A lone tryptophan, set in a strand near a short helix, is the landmark of this site on the target, a C2 domain-containing protein. The binder is an antibody Fv. All structures and binding outcomes here are computed predictions, not laboratory measurements.

Target: MTKGNLKATVVEAKKLTDVDLFGKSDPYVKLVLSDNKSQSTTIKKGELNPKYNEEFNFVTDGEKELKVEVWDRNTIGSDELIGSEVIPLAKVYESGFLDTWIKIKSSHSKRSQGECHIILEFAY

Starting binder: VH: QVQLVQSGAEVKKPGASVKVSCKASGYTFTHSALHWVRQAPGQGLEWMGRIIARSGNTKYAPRLQDRVTMTRDTSTSTVYMELSSLRSEDTAVYYCARLNLNSLDEELYVSYWGQGTTVTVSS VL: DVVMTQSPLSLPVTLGQPASISCKSSQSLVDEYGDTDLNWFQQRPGQSPRRLIYKVSKRLSGVPDRFSGSGSGTDFTLKISRVEAEDVGVYYCMQDLKQPLTFGQGTRLEIK

Modelled complex:
């Protein structure tokens, strides 16, 4: 059971699929550790290669993965998921550090919808 | 053009301490963990520990835990390894390295190593 | 600690001929996600080490395709299909499943 502090840095995303029919995507990244532990970046209006460099701290209690979701903020209607991917945490708990690009994927197609650069740090 | 540049060679007497520096450039220093690996003359590689550049958190090899200290200075993008109570068997080349572990992206497994620092411990 | 054992420790090879290096771990290197955390490093004379292969068989960009890795669990092999002069050096296996990270003793590849 791993209790500690997980620091996640959302560095940037690139090559995001433009899912907005009448304009450019307004992407933000949502990090989900569990149902009640999630945090989001700011929104980068009209950018398919957004740069964030935003840090988030999570208190862990044995969670096995971090879900990374990339969303498009819609002015009208619900926000739209561009894609997501899961980062396994067992090796992050062991080593204390992970620097990775992940390919985010559509929920019903297997195509990459872009890439996201994530840095994870863990300490007890 | 990631570079790790280490401080120069050192000659020490048994019982002294040595502090080796490693200056990083070509990337965002706080996005890395830096590892120290040493190599005694004609012998293999020994992992000594690592430091997380942003936090300064360390983990050391158990065999060296009571003698090694790693620190960093984020303002100069430099990590330091200090080894105390030197013995003749500590004579080695000391490397700093950026090793990405557990990555989901294959291209992040590229390793970057300093040029090495020769430490000679002799009476 | 995970002990890594290489054989042979010295490997004289004729140019153009294949070379094979064995590495055995004291415990399985398979992680919770089904990956096997075994790496191969090369150290040319007078140079710092560099990673050639990760996750048993995955070659880094810029590593010639004459290098291949294989194995599973605790038993691993690095092969060079046709040895070239630039391949002279010491080869290390390394596990990154657990800290402390541990290396094999090294295999010195020489042309003869």
């Amino acid at each position: 059971m791993t209790k500690g502090n997980l620091k996640a840095t959302v560095v940037e995303a690139k090559k995001l699929t433009d899912v907005d029919l009448f304009g450019k995507s307004d992407p933000y990244v949502k990090l989900v550790l569990s149902d009640n532990k999630s945090q989001s970046t700011t929104i980068k209006k009209g950018e398919l290669n957004p740069k964030y460099n935003e840090e988030f701290n999570f208190v862990t209690d044995g969670e096995k993965e971090l879900k990374v979701e990339v969303w498009d903020r819609n002015t009208i209607g619900s926000d739209e998921l561009i894609g997501s991917e899961v980062i396994p945490l067992a090796k992050v708990y062991e080593s204390g550090f992970l620097d990775t690009w992940i390919k985010i994927k559509s929920s019903h197609s297997k195509r990459s919808q872009g890439e996201c650069h994530i840095i994870l740090e863990f300490a007890y | 053009q990631v570079q790790l540049v280490q401080s120069g060679a050192e000659v020490k007497k048994p019982g002294a301490s040595v502090k080796v520096s490693c200056k990083a450039s070509g990337y965002t220093f706080t996005h890395s963990a830096l590892h120290w690996v040493r190599q005694a003359p004609g012998q293999g590689l020994e992992w000594m520990g690592r430091i997380i550049a942003r936090s300064g958190n360390t983990k050391y090899a158990p065999r060296l835990q009571d003698r090694v200290t790693m620190t960093r200075d984020t303002s100069t993008s430099t990590v330091y390894m200090e080894l105390s109570s030197l013995r003749s068997e500590d004579t080695a080349v000391y490397y700093c390295a950026r090793l990405n572990l557990n990555s989901l992206d294959e291209e992040l497994y590229v390793s970057y190593w300093g040029q090495g620092t020769t430490v000679t411990v002799s009476s | 600690d995970v002990v890594m054992t290489q054989s042979p420790l010295s490997l004289p090879v004729t140019l153009g001929q294949p070379a094979s290096i064995s590495c055995k771990s004291s415990q399985s290197l398979v992680d919770e996600y089904g990956d096997t955390d075994l790496n191969w490093f090369q150290q040319r004379p007078g140079q710092s080490p560099r990673r050639l292969i990760y996750k048993v068989s995955k070659r880094l960009s810029g590593v010639p395709d004459r290098f291949s890795g294989s194995g599973s669990g605790t038993d691993f092999t690095l092969k060079i299909s046709r040895v070239e002069a630039e391949d002279v050096g010491v080869y290390y296996c390394m596990q990154d499943l657990k800290q402390p990270l541990t290396f094999g003793q090294g295999t010195r590849l020489e042309i003869k």

Binder residues carry H: for the heavy chain or L: for the light chain, and unprefixed residues are the target's. Numbering is sequential along each chain and follows no antibody scheme. Each candidate is made from the working design, the best so far, and compared with it.

## Candidate 1

Q: H:S32, in CDR-H1, only grazes F97. S to N at position H:32: keep or toss, binding-wise?

A: Toss; predicted binding worsens greatly. The asparagine grazes F97 and D99. Although H:S55 gains a hydrogen bond to E121, the salt bridges from H:R98 to D99 and from H:K59 to E94 disappear. A larger side chain here may crowd its neighbours out of position.

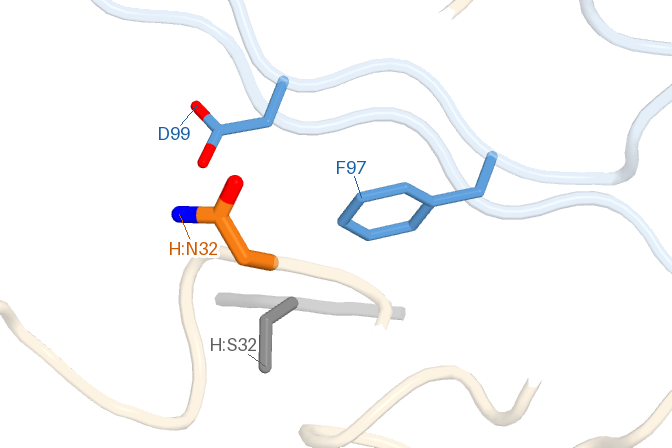
S to N at position H:32 near F97 and D99, with the old side chain gray, the new one orange and target residues blue. The close-ups each come from a single predicted structure, whose polar contacts are dashed; the discussion ignores those that don't recur across predictions.

## Candidate 2

Q: H:N57 brushes A123, while H:D105 rests against W101 and hydrogen-bonds to T100 through its own backbone. With N to G at position H:57 and D to S at position H:105, is binding tightened or loosened?

A: Seemingly neither, in the prediction, so the working design stays. The glycine has no lasting contact, and the serine only skims T100 and W101. The original contacts appear dispensable, though the swaps could be offsetting each other.

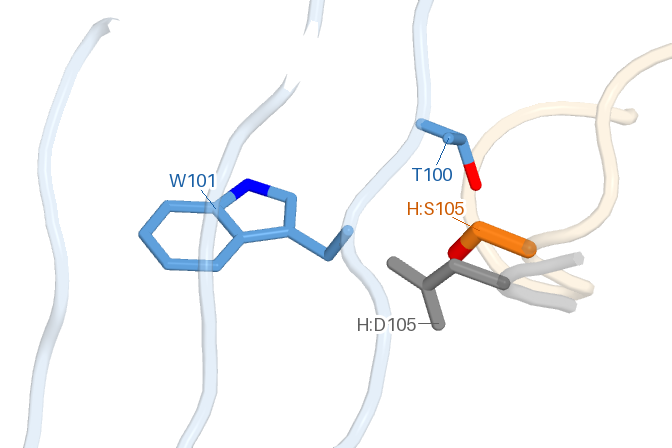
D to S at position H:105, beside T100 and W101.

## Candidate 3

Q: H:L108, in CDR-H3, lies against D99 and T100. Is binding diminished in the variant with L to Q at position H:108?

A: No, predicted binding is about the same, and the swap is not adopted. The glutamine keeps only a faint contact with D99. Leucine's packing against these polar residues probably contributes little.

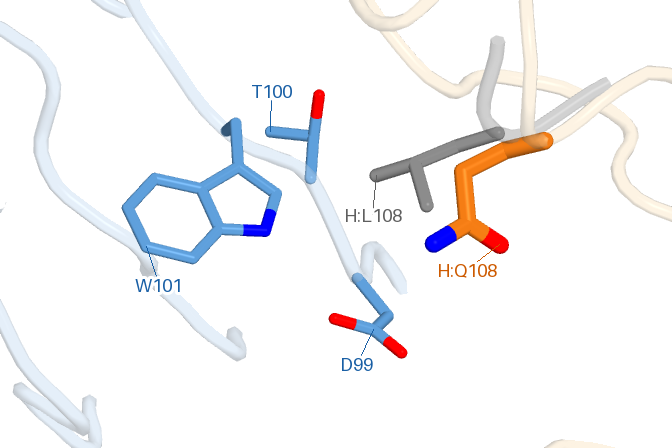
L to Q at position H:108, with D99, T100 and W101.

## Candidate 4

Q: H:R50 hydrogen-bonds to the backbone of S95, and H:R98 forms a salt bridge with D99. How would you characterise the effect of R to K at position H:50 together with R to G at position H:98?

A: Strongly unfavourable: predicted binding suffers, and the binder cannot be placed reliably on the target. Lysine keeps the charge but has less reach, while glycine removes the side chain that pairs with D99. Either swap, or both, could be responsible.

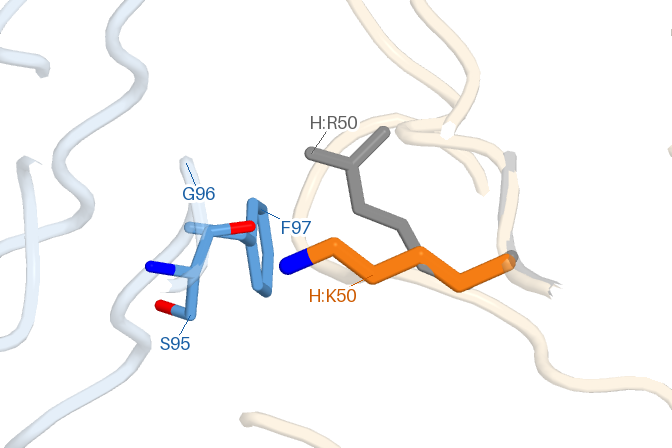
R to K at position H:50, overlaid on the earlier design's pose, with S95, G96 and F97.

## Candidate 5

Q: H:S32 sits at the fringe of F97. What consequence does S to R at position H:32 have for binding?

A: Modelled binding becomes much weaker. No dependable arrangement of the complex emerges, so there are no new contacts to read. Arginine might seem suited to nearby D99, but its size probably matters more, as with asparagine.

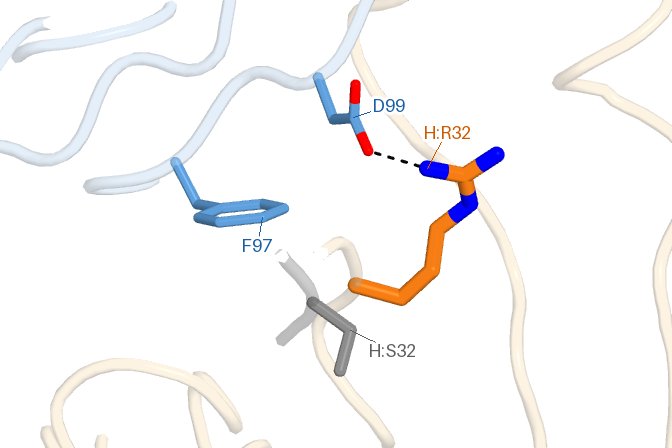
S to R at position H:32, near F97 and D99.

## Candidate 6

Q: H:S55, in CDR-H2, lightly touches E121. S to Y at position H:55: keep or toss?

A: Either; predicted binding is essentially unaffected, and serine stays. The tyrosine hydrogen-bonds to the backbone of K7 and lies across E121, F122 and A123, while H:N57 also engages F122 and A123. However, H:I52 loses its packing against F97 and E121, and H:R54 comes near the likewise positive K7. Gains and losses may cancel.

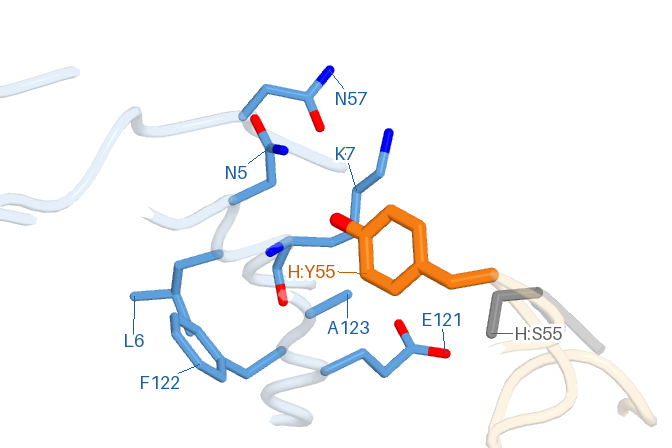
S to Y at position H:55, with target residues including K7, E121, F122 and A123.

## Candidate 7

Q: In CDR-H3, H:N100 just reaches D99, and H:E106 has no steady partner on the target. With N to Y at position H:100 and E to P at position H:106, is binding tightened or loosened?

A: Greatly loosened, by the look of the prediction, and the binder's placement becomes uncertain. A bulky ring or proline's restricted backbone could distort the loop, but this pair cannot separate the two effects.

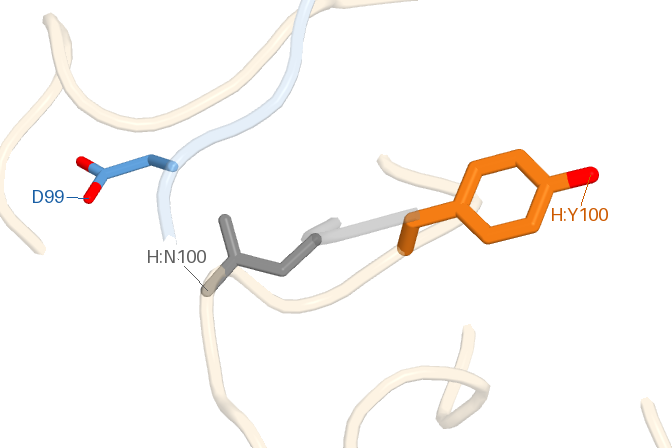
N to Y at position H:100, beside D99.

## Candidate 8

Q: H:H31 nestles against V11 and I119, while H:R54 forms salt bridges with E55 and E121. Is binding diminished with H to R at position H:31 and R to L at position H:54?

A: Yes, predicted binding is sharply diminished, with no trustworthy model of the interface. One swap brings charge to a hydrophobic patch, and the other removes charge from an acidic one. Both mismatches are plausible causes, and neither is tested alone.

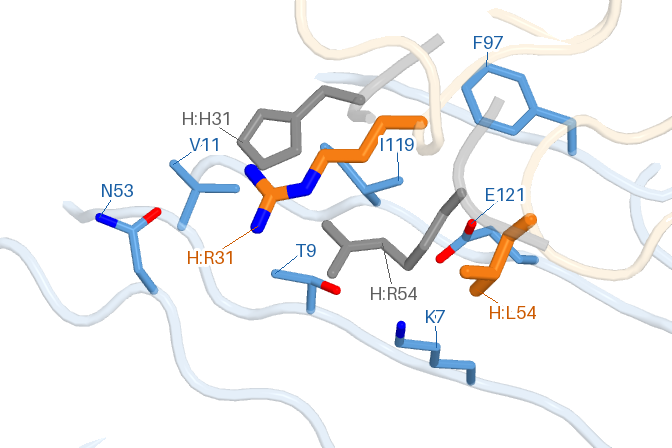
H to R at position H:31 and R to L at position H:54, with target residues including V11, I119 and E121.

## Candidate 9

Q: H:L104 presses against I87, and its backbone hydrogen-bonds to T100. How would you characterise the effect of L to D at position H:104?

A: Very unfavourable: computed binding suffers, and the complex has no well-defined arrangement. The likely cost is losing a hydrophobic contact and placing a carboxylate, which prefers water, against isoleucine.

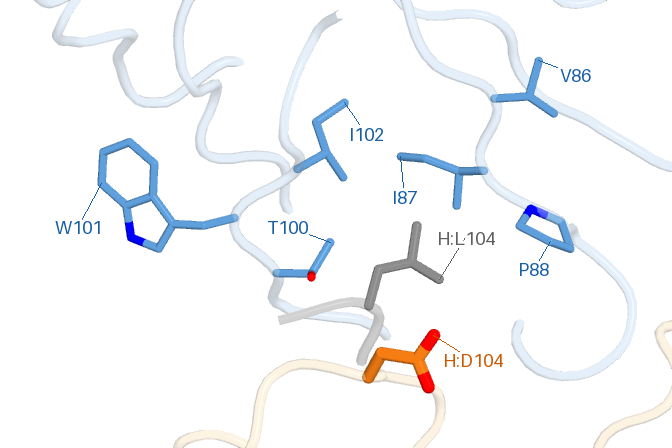
L to D at position H:104, with target residues including I87, T100 and I102.

## Candidate 10

Q: H:E107, in CDR-H3, makes no consistent contact with the target. What consequence does E to R at position H:107 have for binding?

A: Predicted binding becomes stronger, and this candidate becomes the working design. The arginine lies against W101 and forms a salt bridge with E115. Its long, positive side chain suits both an aromatic ring and an acid, which apparently outweighs H:D105 now sitting near the like-charged E115.

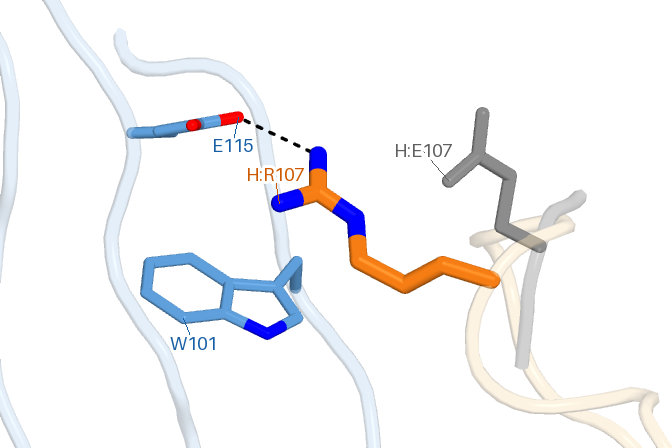
E to R at position H:107, with W101 and E115.

## Candidate 11

Q: H:S32 still makes only glancing contact with F97. S to Y at position H:32: keep or toss?

A: Toss; predicted binding is far worse, and where the binder sits is unclear. Asparagine, arginine and tyrosine differ in chemistry but are all larger than serine, which suggests that space is the constraint.

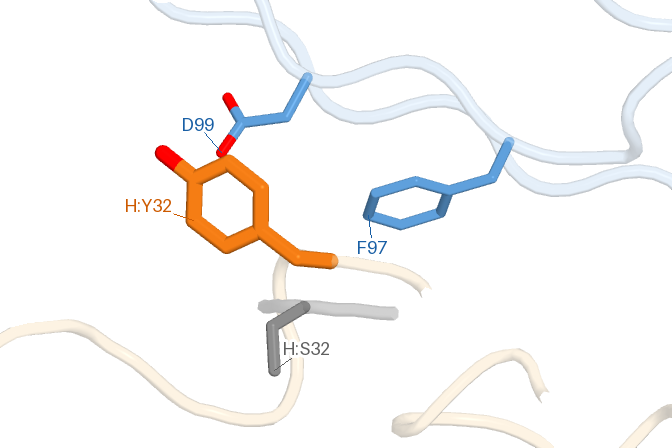
S to Y at position H:32, near F97 and D99.

## Candidate 12

Q: H:S103 hydrogen-bonds to T100 and the backbone of D99. L:Q99, in CDR-L3, rests on S95, and its backbone hydrogen-bonds to E94. With S to T at position H:103 and Q to Y at position L:99, is binding tightened or loosened?

A: Tightened, according to the prediction, and both swaps join the working design. The threonine preserves serine's hydrogen bonds. The tyrosine rests on S95 and bonds to its backbone, replacing the link to E94.

Elsewhere, H:S55 and H:N57 gain hydrogen bonds to E121, and L:Y33 to the backbone of K91. H:R54 loses its salt bridge with E121, and H:N102 its bond to S95. Threonine may stiffen the loop, or tyrosine may fit the helix better, but neither can take sole credit.

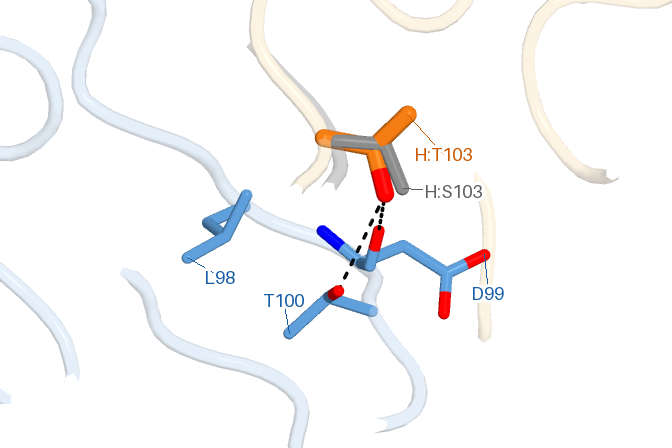
S to T at position H:103, with L98, D99 and T100.

## Candidate 13

Q: H:N100 now skims F97 and D99. Is binding diminished with N to Y at position H:100 alone?

A: Yes, modelled binding is diminished, so asparagine stays. The tyrosine leans on D99 and hydrogen-bonds to it, and L:D31 gains a salt bridge with K91. However, H:R98 loses its salt bridge with D99, H:L108 its packing against T100, and L:L97 its backbone bond to K91. The ring may displace a better partner for D99, which could also contribute to candidate 7's result.

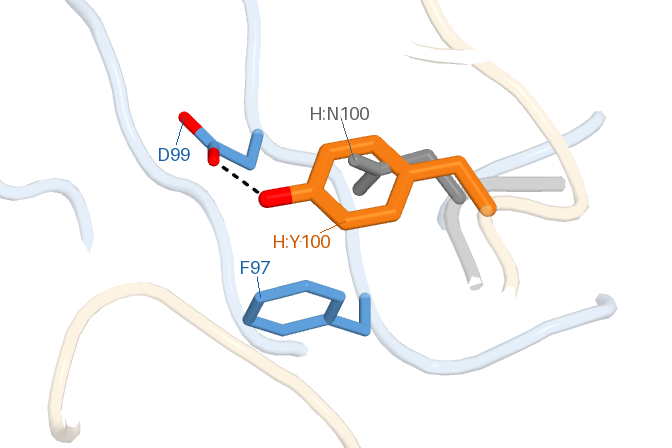
N to Y at position H:100, with F97 and D99.

## Candidate 14

Q: H:I52 sits against F97 and E121. L:Y33, in CDR-L1, lies along P88, A90 and K91 and hydrogen-bonds to their backbone. How would you characterise the effect of I to L at position H:52 with Y to V at position L:33?

A: Neutral: predicted binding is about the same, and neither swap is kept. The leucine retains isoleucine's contacts, the valine only brushes P88 and K91, and H:N57 loses its bond to E121. The contacts do not explain why these losses cost so little.

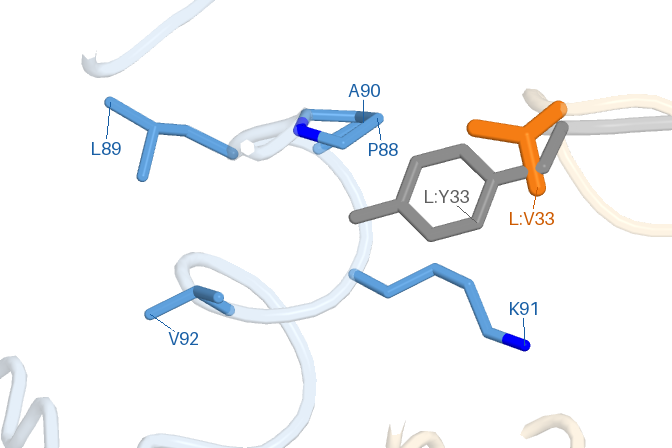
Y to V at position L:33, with target residues P88 to V92.

## What the target wants

The best design is candidate 12, whose predicted binding is far better than the starting binder's, with a confidently modelled interface. It carries E to R at position H:107, S to T at position H:103 and Q to Y at position L:99.

Final binder: VH: QVQLVQSGAEVKKPGASVKVSCKASGYTFTHSALHWVRQAPGQGLEWMGRIIARSGNTKYAPRLQDRVTMTRDTSTSTVYMELSSLRSEDTAVYYCARLNLNTLDERLYVSYWGQGTTVTVSS VL: DVVMTQSPLSLPVTLGQPASISCKSSQSLVDEYGDTDLNWFQQRPGQSPRRLIYKVSKRLSGVPDRFSGSGSGTDFTLKISRVEAEDVGVYYCMQDLKYPLTFGQGTRLEIK

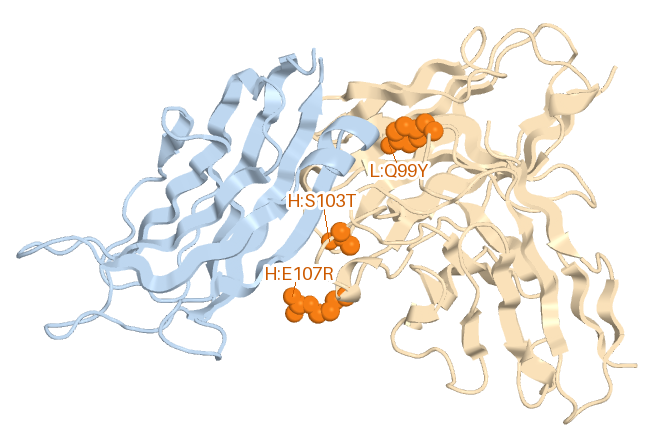
The whole final complex, with the target pale blue, the binder pale orange and side chains that differ from the start as orange spheres.

The predictions favour a CDR-H3 that follows the strand from D99 to W101, with hydrophobic H:L104 against I87, a small hydroxyl side chain at H:103, and arginines at H:98 and H:107 facing D99 and E115. Single swaps directly support the choices at H:104 and H:107.

Around that loop, the favoured design keeps H:H31 on V11 and I119, H:R54 paired with E55, and H:R50 and L:Y99 bonded to the backbone of S95, though these preferences rest on paired swaps. Acidic L:D37 pairs with K91 but is untested.

The predictions argue against enlarging H:S32, placing tyrosine at H:100 or putting an acid at H:104. They tolerate the swaps tried at H:52, H:55, H:57, H:105, H:108 and L:33, where gaining or losing contacts makes little difference to expected binding.